# A minibinder against matrix metalloproteinase-19

The target is isoform 2 of matrix metalloproteinase-19, from Eutheria.

Target sequence: MGVTWDFSMSNGGPRGKTYAFKGDYVWTVSDSGPGPLFRVSALWEGLPGNLDAAVYSPRTQWIHFFKGDKVWRYINFKMSPGFPKKLNRVEPNLDAALYWPLNQKVFLFKGSGYWQWDELARTDFSSYPKPIKGLFTGVPNQPSAAMSWQDGRVYFFKGKVYWRLNQQLRVEKGYPRNISHNWMHCRPRTIDTTPSGGNTTPSGTGITLDTTLSATETTFEY

Starting minibinder: MIAVTFEEYNKKGNYALKMYLADNKEEADKIEKKLKKKGKKDIFQFKVDPNAFDKDDKKLLRVR

In silico complex, binder last:
Amino acid sequence: MGVTWDFSMSNGGPRGKTYAFKGDYVWTVSDSGPGPLFRVSALWEGLPGNLDAAVYSPRTQWIHFFKGDKVWRYINFKMSPGFPKKLNRVEPNLDAALYWPLNQKVFLFKGSGYWQWDELARTDFSSYPKPIKGLFTGVPNQPSAAMSWQDGRVYFFKGKVYWRLNQQLRVEKGYPRNISHNWMHCRPRTIDTTPSGGNTTPSGTGITLDTTLSATETTFEY
Amino acid sequence: MIAVTFEEYNKKGNYALKMYLADNKEEADKIEKKLKKKGKKDIFQFKVDPNAFDKDDKKLLRVR
Repeated sequence: MGVTWDFSMSNGGPRGKTYAFKGDYVWTVSDSGPGPLFRVSALWEGLPGNLDAAVYSPRTQWIHFFKGDKVWRYINFKMSPGFPKKLNRVEPNLDAALYWPLNQKVFLFKGSGYWQWDELARTDFSSYPKPIKGLFTGVPNQPSAAMSWQDGRVYFFKGKVYWRLNQQLRVEKGYPRNISHNWMHCRPRTIDTTPSGGNTTPSGTGITLDTTLSATETTFEY
Repeated sequence: MIAVTFEEYNKKGNYALKMYLADNKEEADKIEKKLKKKGKKDIFQFKVDPNAFDKDDKKLLRVR
């Protein structure tokens, strides 16, 4: 039976975990399979559901979430002051976002194109968008998610399938593969028994905000 | 423009893909030779569109 996934991913987020998002829900993803479901707002207070894209940057420890023409920034689970902000410098309604470790930039994807964003600079976007196929051979347009996974590989997701890049930035032989193959066959602990009527908040868990990075009062125009 | 890639284990034992950019084959071969002397394996060279990389990329991804 085929499964359709539409989710945004944040690789390496709080406590080094990868988070997948769909609708109002978020869960962790690991080699052991998916973790339990939480409402997005239960983990990231102030964040709407139905996000367009999410990305974690180990360079800054910032998490950016995108929806429509707005962007939210968090450090761990705490929203940075002054967010959300209007997303003005790229197209709204992004498809996916990816932190690319090789050049330490955030890729923002829309349609057949991308922008490369340096989080710590006022990026010159005048030559963007650029075609996805000009850098990543064999990757589909309009990916629904992208991430650099813990195996050091870059993954793109769309519909029921995903692609992995090889060292030559080309889709590997044998792709695309079914998402359910690697992400759905682990049984979630509560897959058929969502607690009715309850808001299940991760109770004051030991999610340590290790944010010794100083809160620089730098204002970035988005 | 030629990309020179290799994989190495980080200190936690996970693979990390690394890349250097070279202007021509001669430079790329020098980079590969240095990497081989350092014991790196699975080294690949391939052409890339220089317009996919800005000035900051070319600084970051150059040897020295």

All structures and binding effects described here are computed, and none is measured.

## The loop beside target Asn103 and Lys105

The p.Asn14His/p.Asp57Gln variant is predicted to bind far worse than the starting design. Binder Asn14, on strand 2, only grazes target Gln150, whereas loop residue Asp57 rests against target Asn103, hydrogen-bonds to it and forms a salt bridge with target Lys105. Glutamine lacks the charge for that bridge, a plausible cost, but the variant has no reliable pose and neither replacement is tested alone.

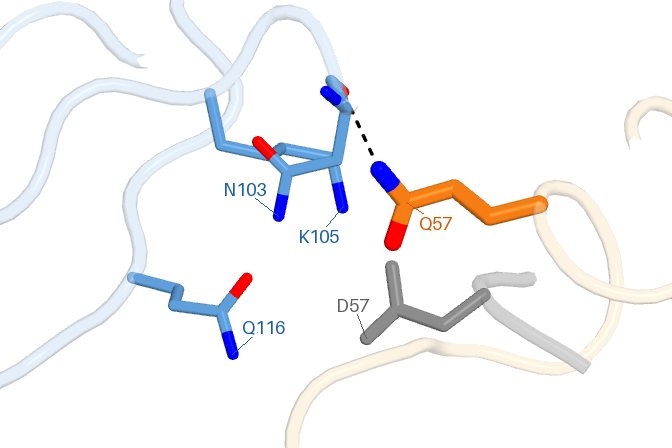
The p.Asp57Gln replacement, with the old side chain gray, the new one orange, and target Asn103, Lys105 and Gln116 blue. Each close-up shows one of several predicted models, with close polar atoms joined by dashes; the discussion ignores those that don't recur across predictions.

What p.Leu60Ile does to this binder is lower its predicted affinity. Leu60, in the binder's loop, lies against target Asn103 and Gln104. Isoleucine is equally large but branches nearer the backbone, so shape may matter here, although its contacts cannot be assigned with confidence.

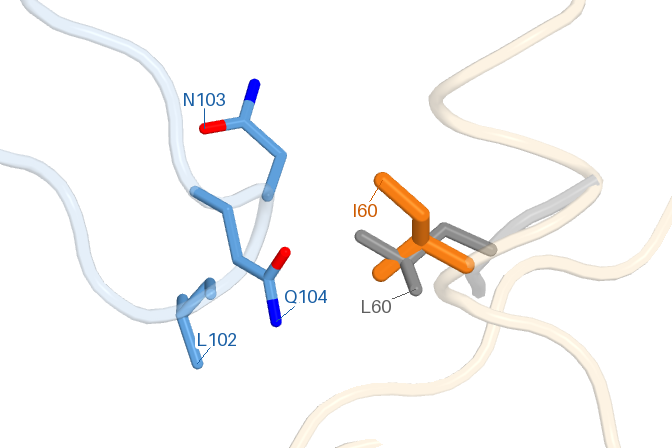
The p.Leu60Ile replacement beside target Leu102, Asn103 and Gln104.

For p.Ala52Asn/p.Asp54Glu, the prediction is a large regression from the running best. Binder Ala52 makes a backbone hydrogen bond to target Gln116 and touches target Leu135, while binder Asp54 pairs with target Lys105. No dependable pose emerges. A polar amide may suit the leucine poorly, or the longer acid may misplace its charge.

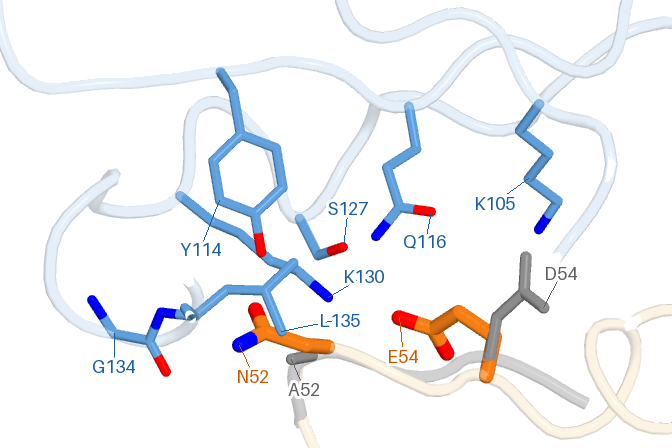
The p.Ala52Asn/p.Asp54Glu variant laid onto the earlier pose, with target Lys105, Tyr114, Gln116, Ser127, Lys130, Gly134 and Leu135.

The replacement p.Leu60Val greatly weakens predicted binding and leaves the binder's placement uncertain. Valine branches early, like isoleucine, and is also smaller. Its poorer result suggests that leucine's reach toward target Asn103 and Gln104 is useful in the starting design.

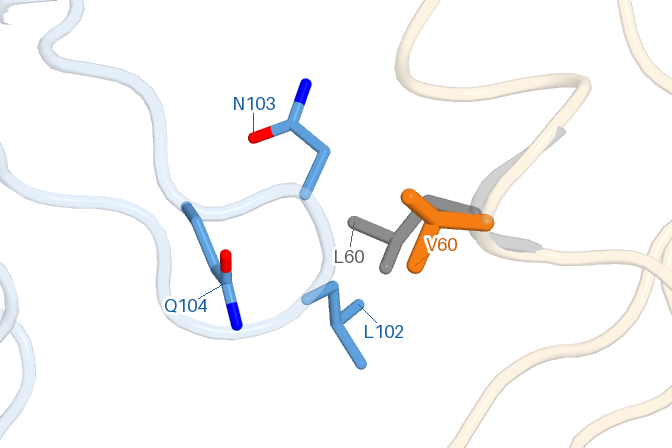
The p.Leu60Val variant laid onto the earlier pose, with target Leu102, Asn103 and Gln104.

With p.Glu7Asp/p.Asp57Glu, the result is expected to be a much looser binder than the running best. Glu7, on binder strand 1, lies against target Gln167, and binder Asp57 engages target Asn103 and Lys105. Both charges survive, yet the variant cannot be placed reliably, so side-chain length probably matters at one or both positions.

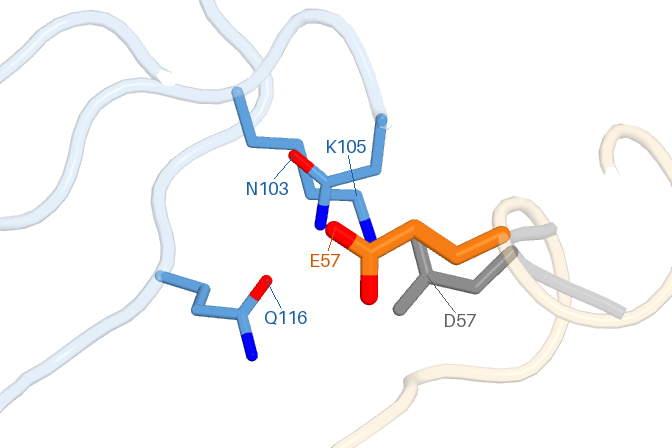
The p.Asp57Glu replacement laid onto the earlier pose, with target Asn103, Lys105 and Gln116.

## The strands at target Gln167 and the binder's loop

The p.Phe6Ser/p.Phe44Val variant is predicted to bind far better, and it becomes the running best. Binder position 6 only brushes target Gln167, before and after. On binder strand 3, Phe44 lies against target Gln167, whereas Val44 meets Gln168 as well. Binder Thr5 gains packing and a backbone hydrogen bond with target Gln167, while binder Asp57 stops packing against target Asn103. The compact, strand-favoring valine may let the sheet settle closer, but the credit belongs to the pair, and both replacements are carried forward.

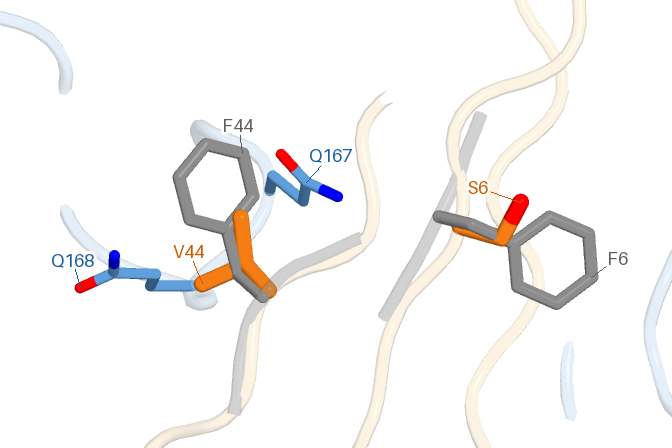
The p.Phe6Ser/p.Phe44Val replacements by target Gln167 and Gln168, with the old binder laid onto the new pose.

The effect of p.Asp56Asn/p.Asp57Asn is a steep fall in computed affinity. In the running best, both of these loop aspartates form salt bridges with target Lys105, and Asp57 also hydrogen-bonds to target Asn103. The amides keep roughly the same shape without the charge, which points to lost electrostatic attraction, though there is no trustworthy pose to confirm it.

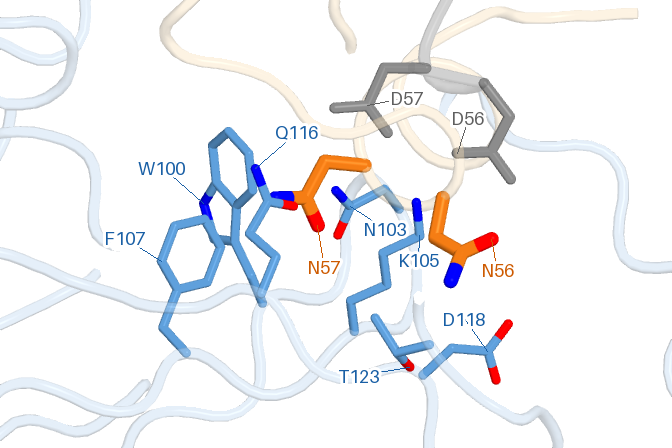
The p.Asp56Asn/p.Asp57Asn variant laid onto the earlier pose, with target Trp100, Asn103, Lys105, Phe107, Gln116, Asp118 and Thr123.

For p.Thr5Asn/p.Ala52Gly, modelling gives a large step back from the running best. Binder Thr5 packs and hydrogen-bonds with target Gln167. Binder Ala52 still touches target Leu135, with its backbone hydrogen bond now going to target Tyr114. The new contacts are unresolved, but asparagine suits a strand less well than threonine, and glycine gives up a methyl group while adding flexibility. Either could contribute.

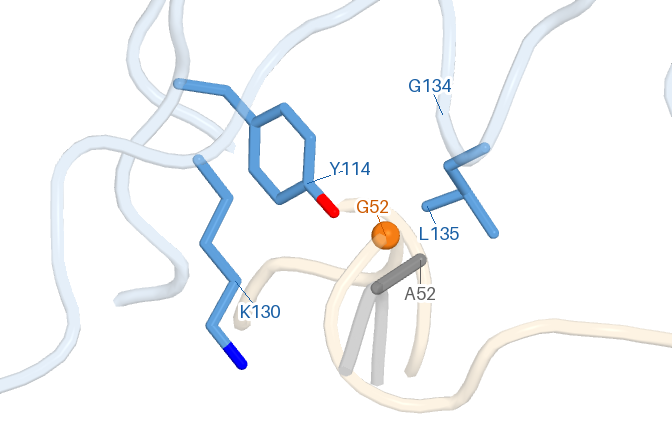
The p.Ala52Gly replacement laid onto the earlier pose, with target Tyr114, Lys130, Gly134 and Leu135.

Together, p.Val44Ser/p.Leu61Tyr sharply weaken predicted binding, and no convincing complex results. Serine offers less nonpolar surface where binder Val44 meets target Gln167 and Gln168. Tyrosine puts a bulky ring where the binder's loop residue Leu61 meets target Asn103. Lost packing and added crowding are both possible causes.

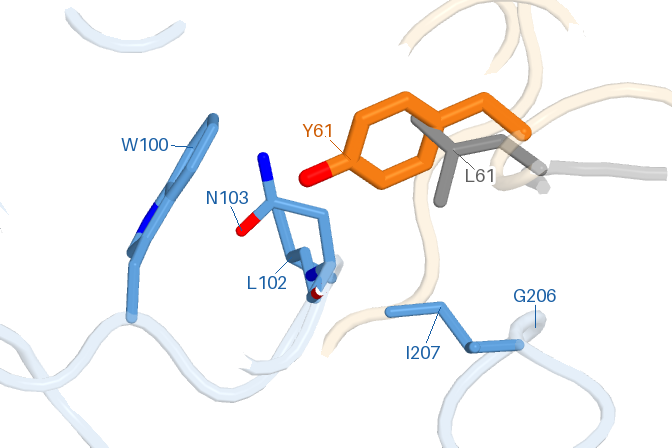
The p.Leu61Tyr replacement laid onto the earlier pose, with target Trp100, Leu102, Asn103, Gly206 and Ile207.

## Aromatic and aliphatic contacts

With p.Tyr15Leu/p.Ala16Glu, the binder is modelled as far looser than the running best. Tyr15, on binder strand 2, shares a main-chain hydrogen bond with target Asp151 and lies across Gly152 and Arg153. Leu15 merely packs against target Asp151, and binder position 16 has no persistent contact in either form. Binder Phe46 gains contact with target Leu169, but binder Thr5 loses its backbone hydrogen bond to target Gln167. The flat ring may help position the sheet, although an effect of the added glutamate cannot be excluded.

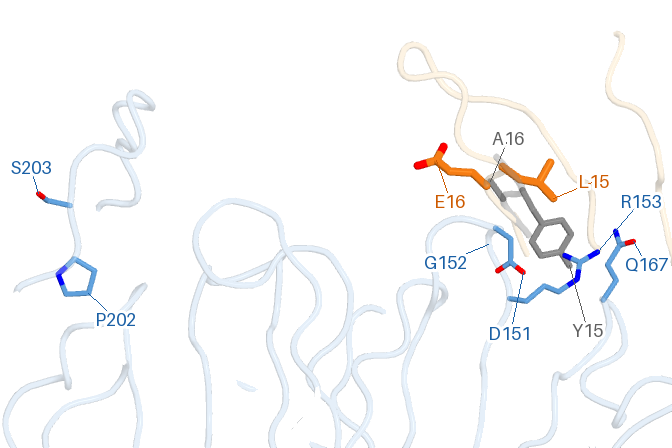
The p.Tyr15Leu/p.Ala16Glu replacements with target Asp151, Gly152, Arg153, Gln167, Pro202 and Ser203.

The p.Ala16Gly/p.Phe46Met variant is predicted to bind much worse, with no settled pose. Binder Ala16 makes no lasting contact, while Phe46, on binder strand 3, leans on target Gln168. Glycine may destabilize strand 2, or flexible methionine may be a poor substitute for the rigid ring.

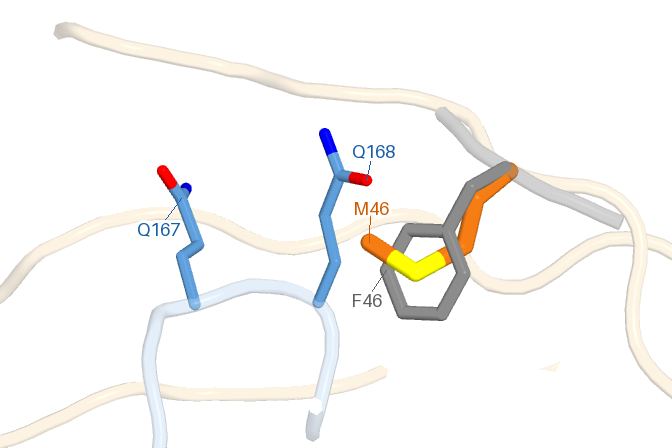
The p.Phe46Met replacement laid onto the earlier pose, with target Gln167 and Gln168.

What p.Ala52Lys/p.Phe53Leu does is lower predicted affinity greatly. Both original loop residues touch target Leu135, and they make backbone hydrogen bonds to target Tyr114 and Lys130, respectively. The variant's geometry is uncertain. A long, positive side chain may fit badly near target Lys130, and leucine may cover the nonpolar patch less well than phenylalanine.

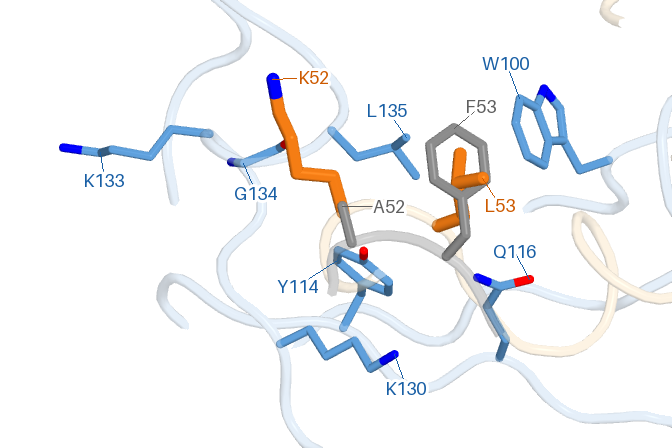
The p.Ala52Lys/p.Phe53Leu variant laid onto the earlier pose, with target Trp100, Tyr114, Gln116, Lys130, Lys133, Gly134 and Leu135.

On its own, p.Leu17Thr severely weakens computed binding. Leu17, on binder strand 2, packs against target Leu102 and Gln167, whereas Thr17 only skims Leu102. The shorter, more polar side chain apparently cannot maintain an important hydrophobic contact.

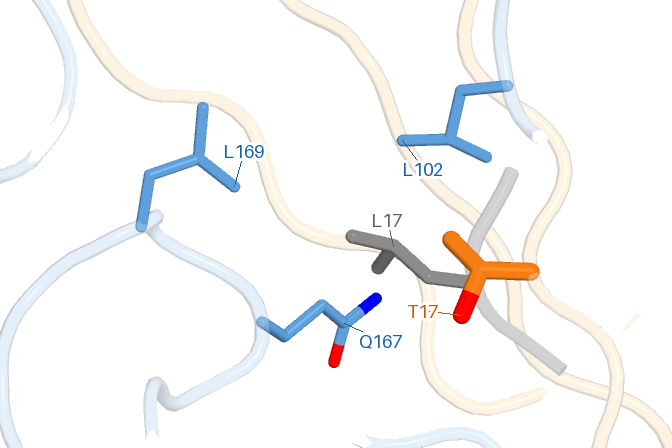
The p.Leu17Thr replacement with target Leu102, Gln167 and Leu169.

With p.Met19Tyr/p.Phe53Leu, the expected result is a far looser binder than the running best. Met19, also on binder strand 2, fits against target Leu102 and Leu169, where a rigid phenol may be too bulky. However, no reliable pose is found, and the variant again removes binder Phe53 from target Leu135, which could itself explain the loss.

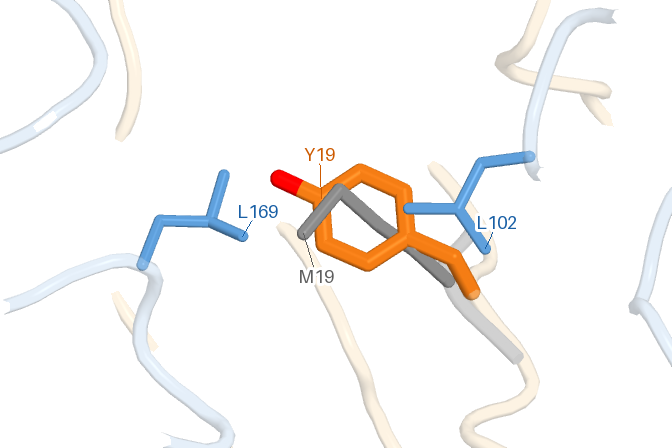
The p.Met19Tyr replacement laid onto the earlier pose, with target Leu102 and Leu169.

## Loop aspartates near target Lys105 and Gln167

For p.Asp54Tyr, the prediction is a major regression from the running best. Binder Asp54 forms a salt bridge with target Lys105 and a hydrogen bond with target Tyr128. Tyrosine removes the charge and adds a large ring that may not fit between them, and the binder can no longer be placed with confidence.

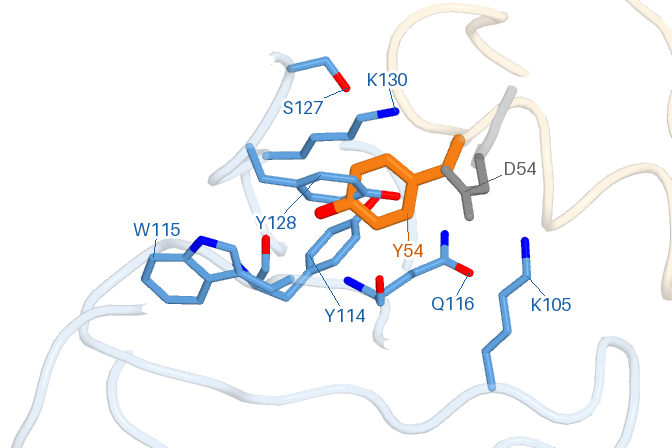
The p.Asp54Tyr variant laid onto the earlier pose, with target Lys105, Tyr114, Trp115, Gln116, Ser127, Tyr128 and Lys130.

The replacement p.Asp42Asn improves predicted binding and is carried into the running best. This binder loop position makes a backbone hydrogen bond to target Gln167 with either side chain. A negative charge is removed, but the contacts do not explain the gain.

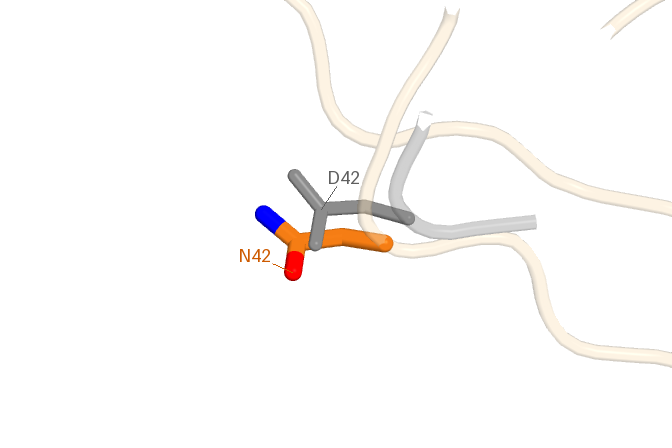
The p.Asp42Asn replacement, with no target residue close enough to be drawn.

With p.Asp54Ser, the binder is predicted to be about as tight as the running best, which is retained. Binder Asp54 bridges to target Lys105, packs against Gln116 and hydrogen-bonds to Tyr128, whereas Ser54 only hydrogen-bonds to Lys105. Binder Phe46 and Leu60 gain packing against target Gln167 and Asn103, respectively. Meanwhile, binder Thr5 loses its packing and backbone hydrogen bond with target Gln167, and binder Ala52 loses its backbone hydrogen bond to target Tyr114. These shifts may offset one another. Since neutral serine is tolerated, bulk probably explains the tyrosine result better than lost charge does.

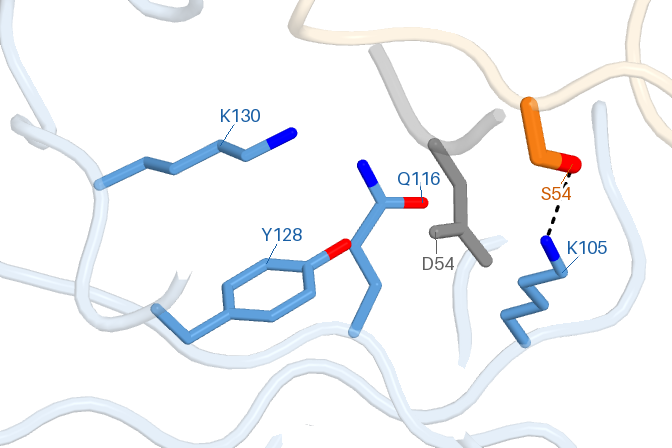
The p.Asp54Ser replacement with target Lys105, Gln116, Tyr128 and Lys130.

## The whole interface

The best design overall is p.Phe6Ser/p.Asp42Asn/p.Phe44Val, which is predicted to bind far better than the start and has a confidently modelled interface.

Final sequence: MIAVTSEEYNKKGNYALKMYLADNKEEADKIEKKLKKKGKKNIVQFKVDPNAFDKDDKKLLRVR

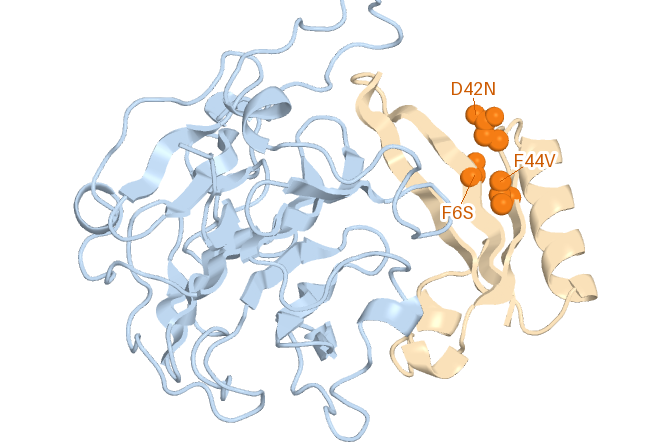
The final complex, with the target pale blue, the binder pale orange and the side chains that differ from the start as orange spheres.

The predictions favor a binder sheet that fits closely around target Gln167 and the nearby Leu102 and Leu169. The clearest case is for a hydrophobic side chain with leucine's reach at binder position 17. Paired replacements give less direct support to binder Thr5, flexible nonpolar Met19, aromatic Tyr15 and Phe46, and compact Val44 together with Ser6. At binder position 42, asparagine is favored over aspartate.

In the binder's loop, the predictions favor small Ala52 and aromatic Phe53 against target Leu135, and short acids at positions 56 and 57 facing target Lys105, again on paired evidence. Binder position 54 accepts a small polar residue, aspartate or serine, and position 60 does better with leucine than with isoleucine or valine in the starting design. The changes expected to cost binding, and so to avoid, are shortening the side chain at 17, adding a bulky ring at 54, and neutralizing 56 and 57 together.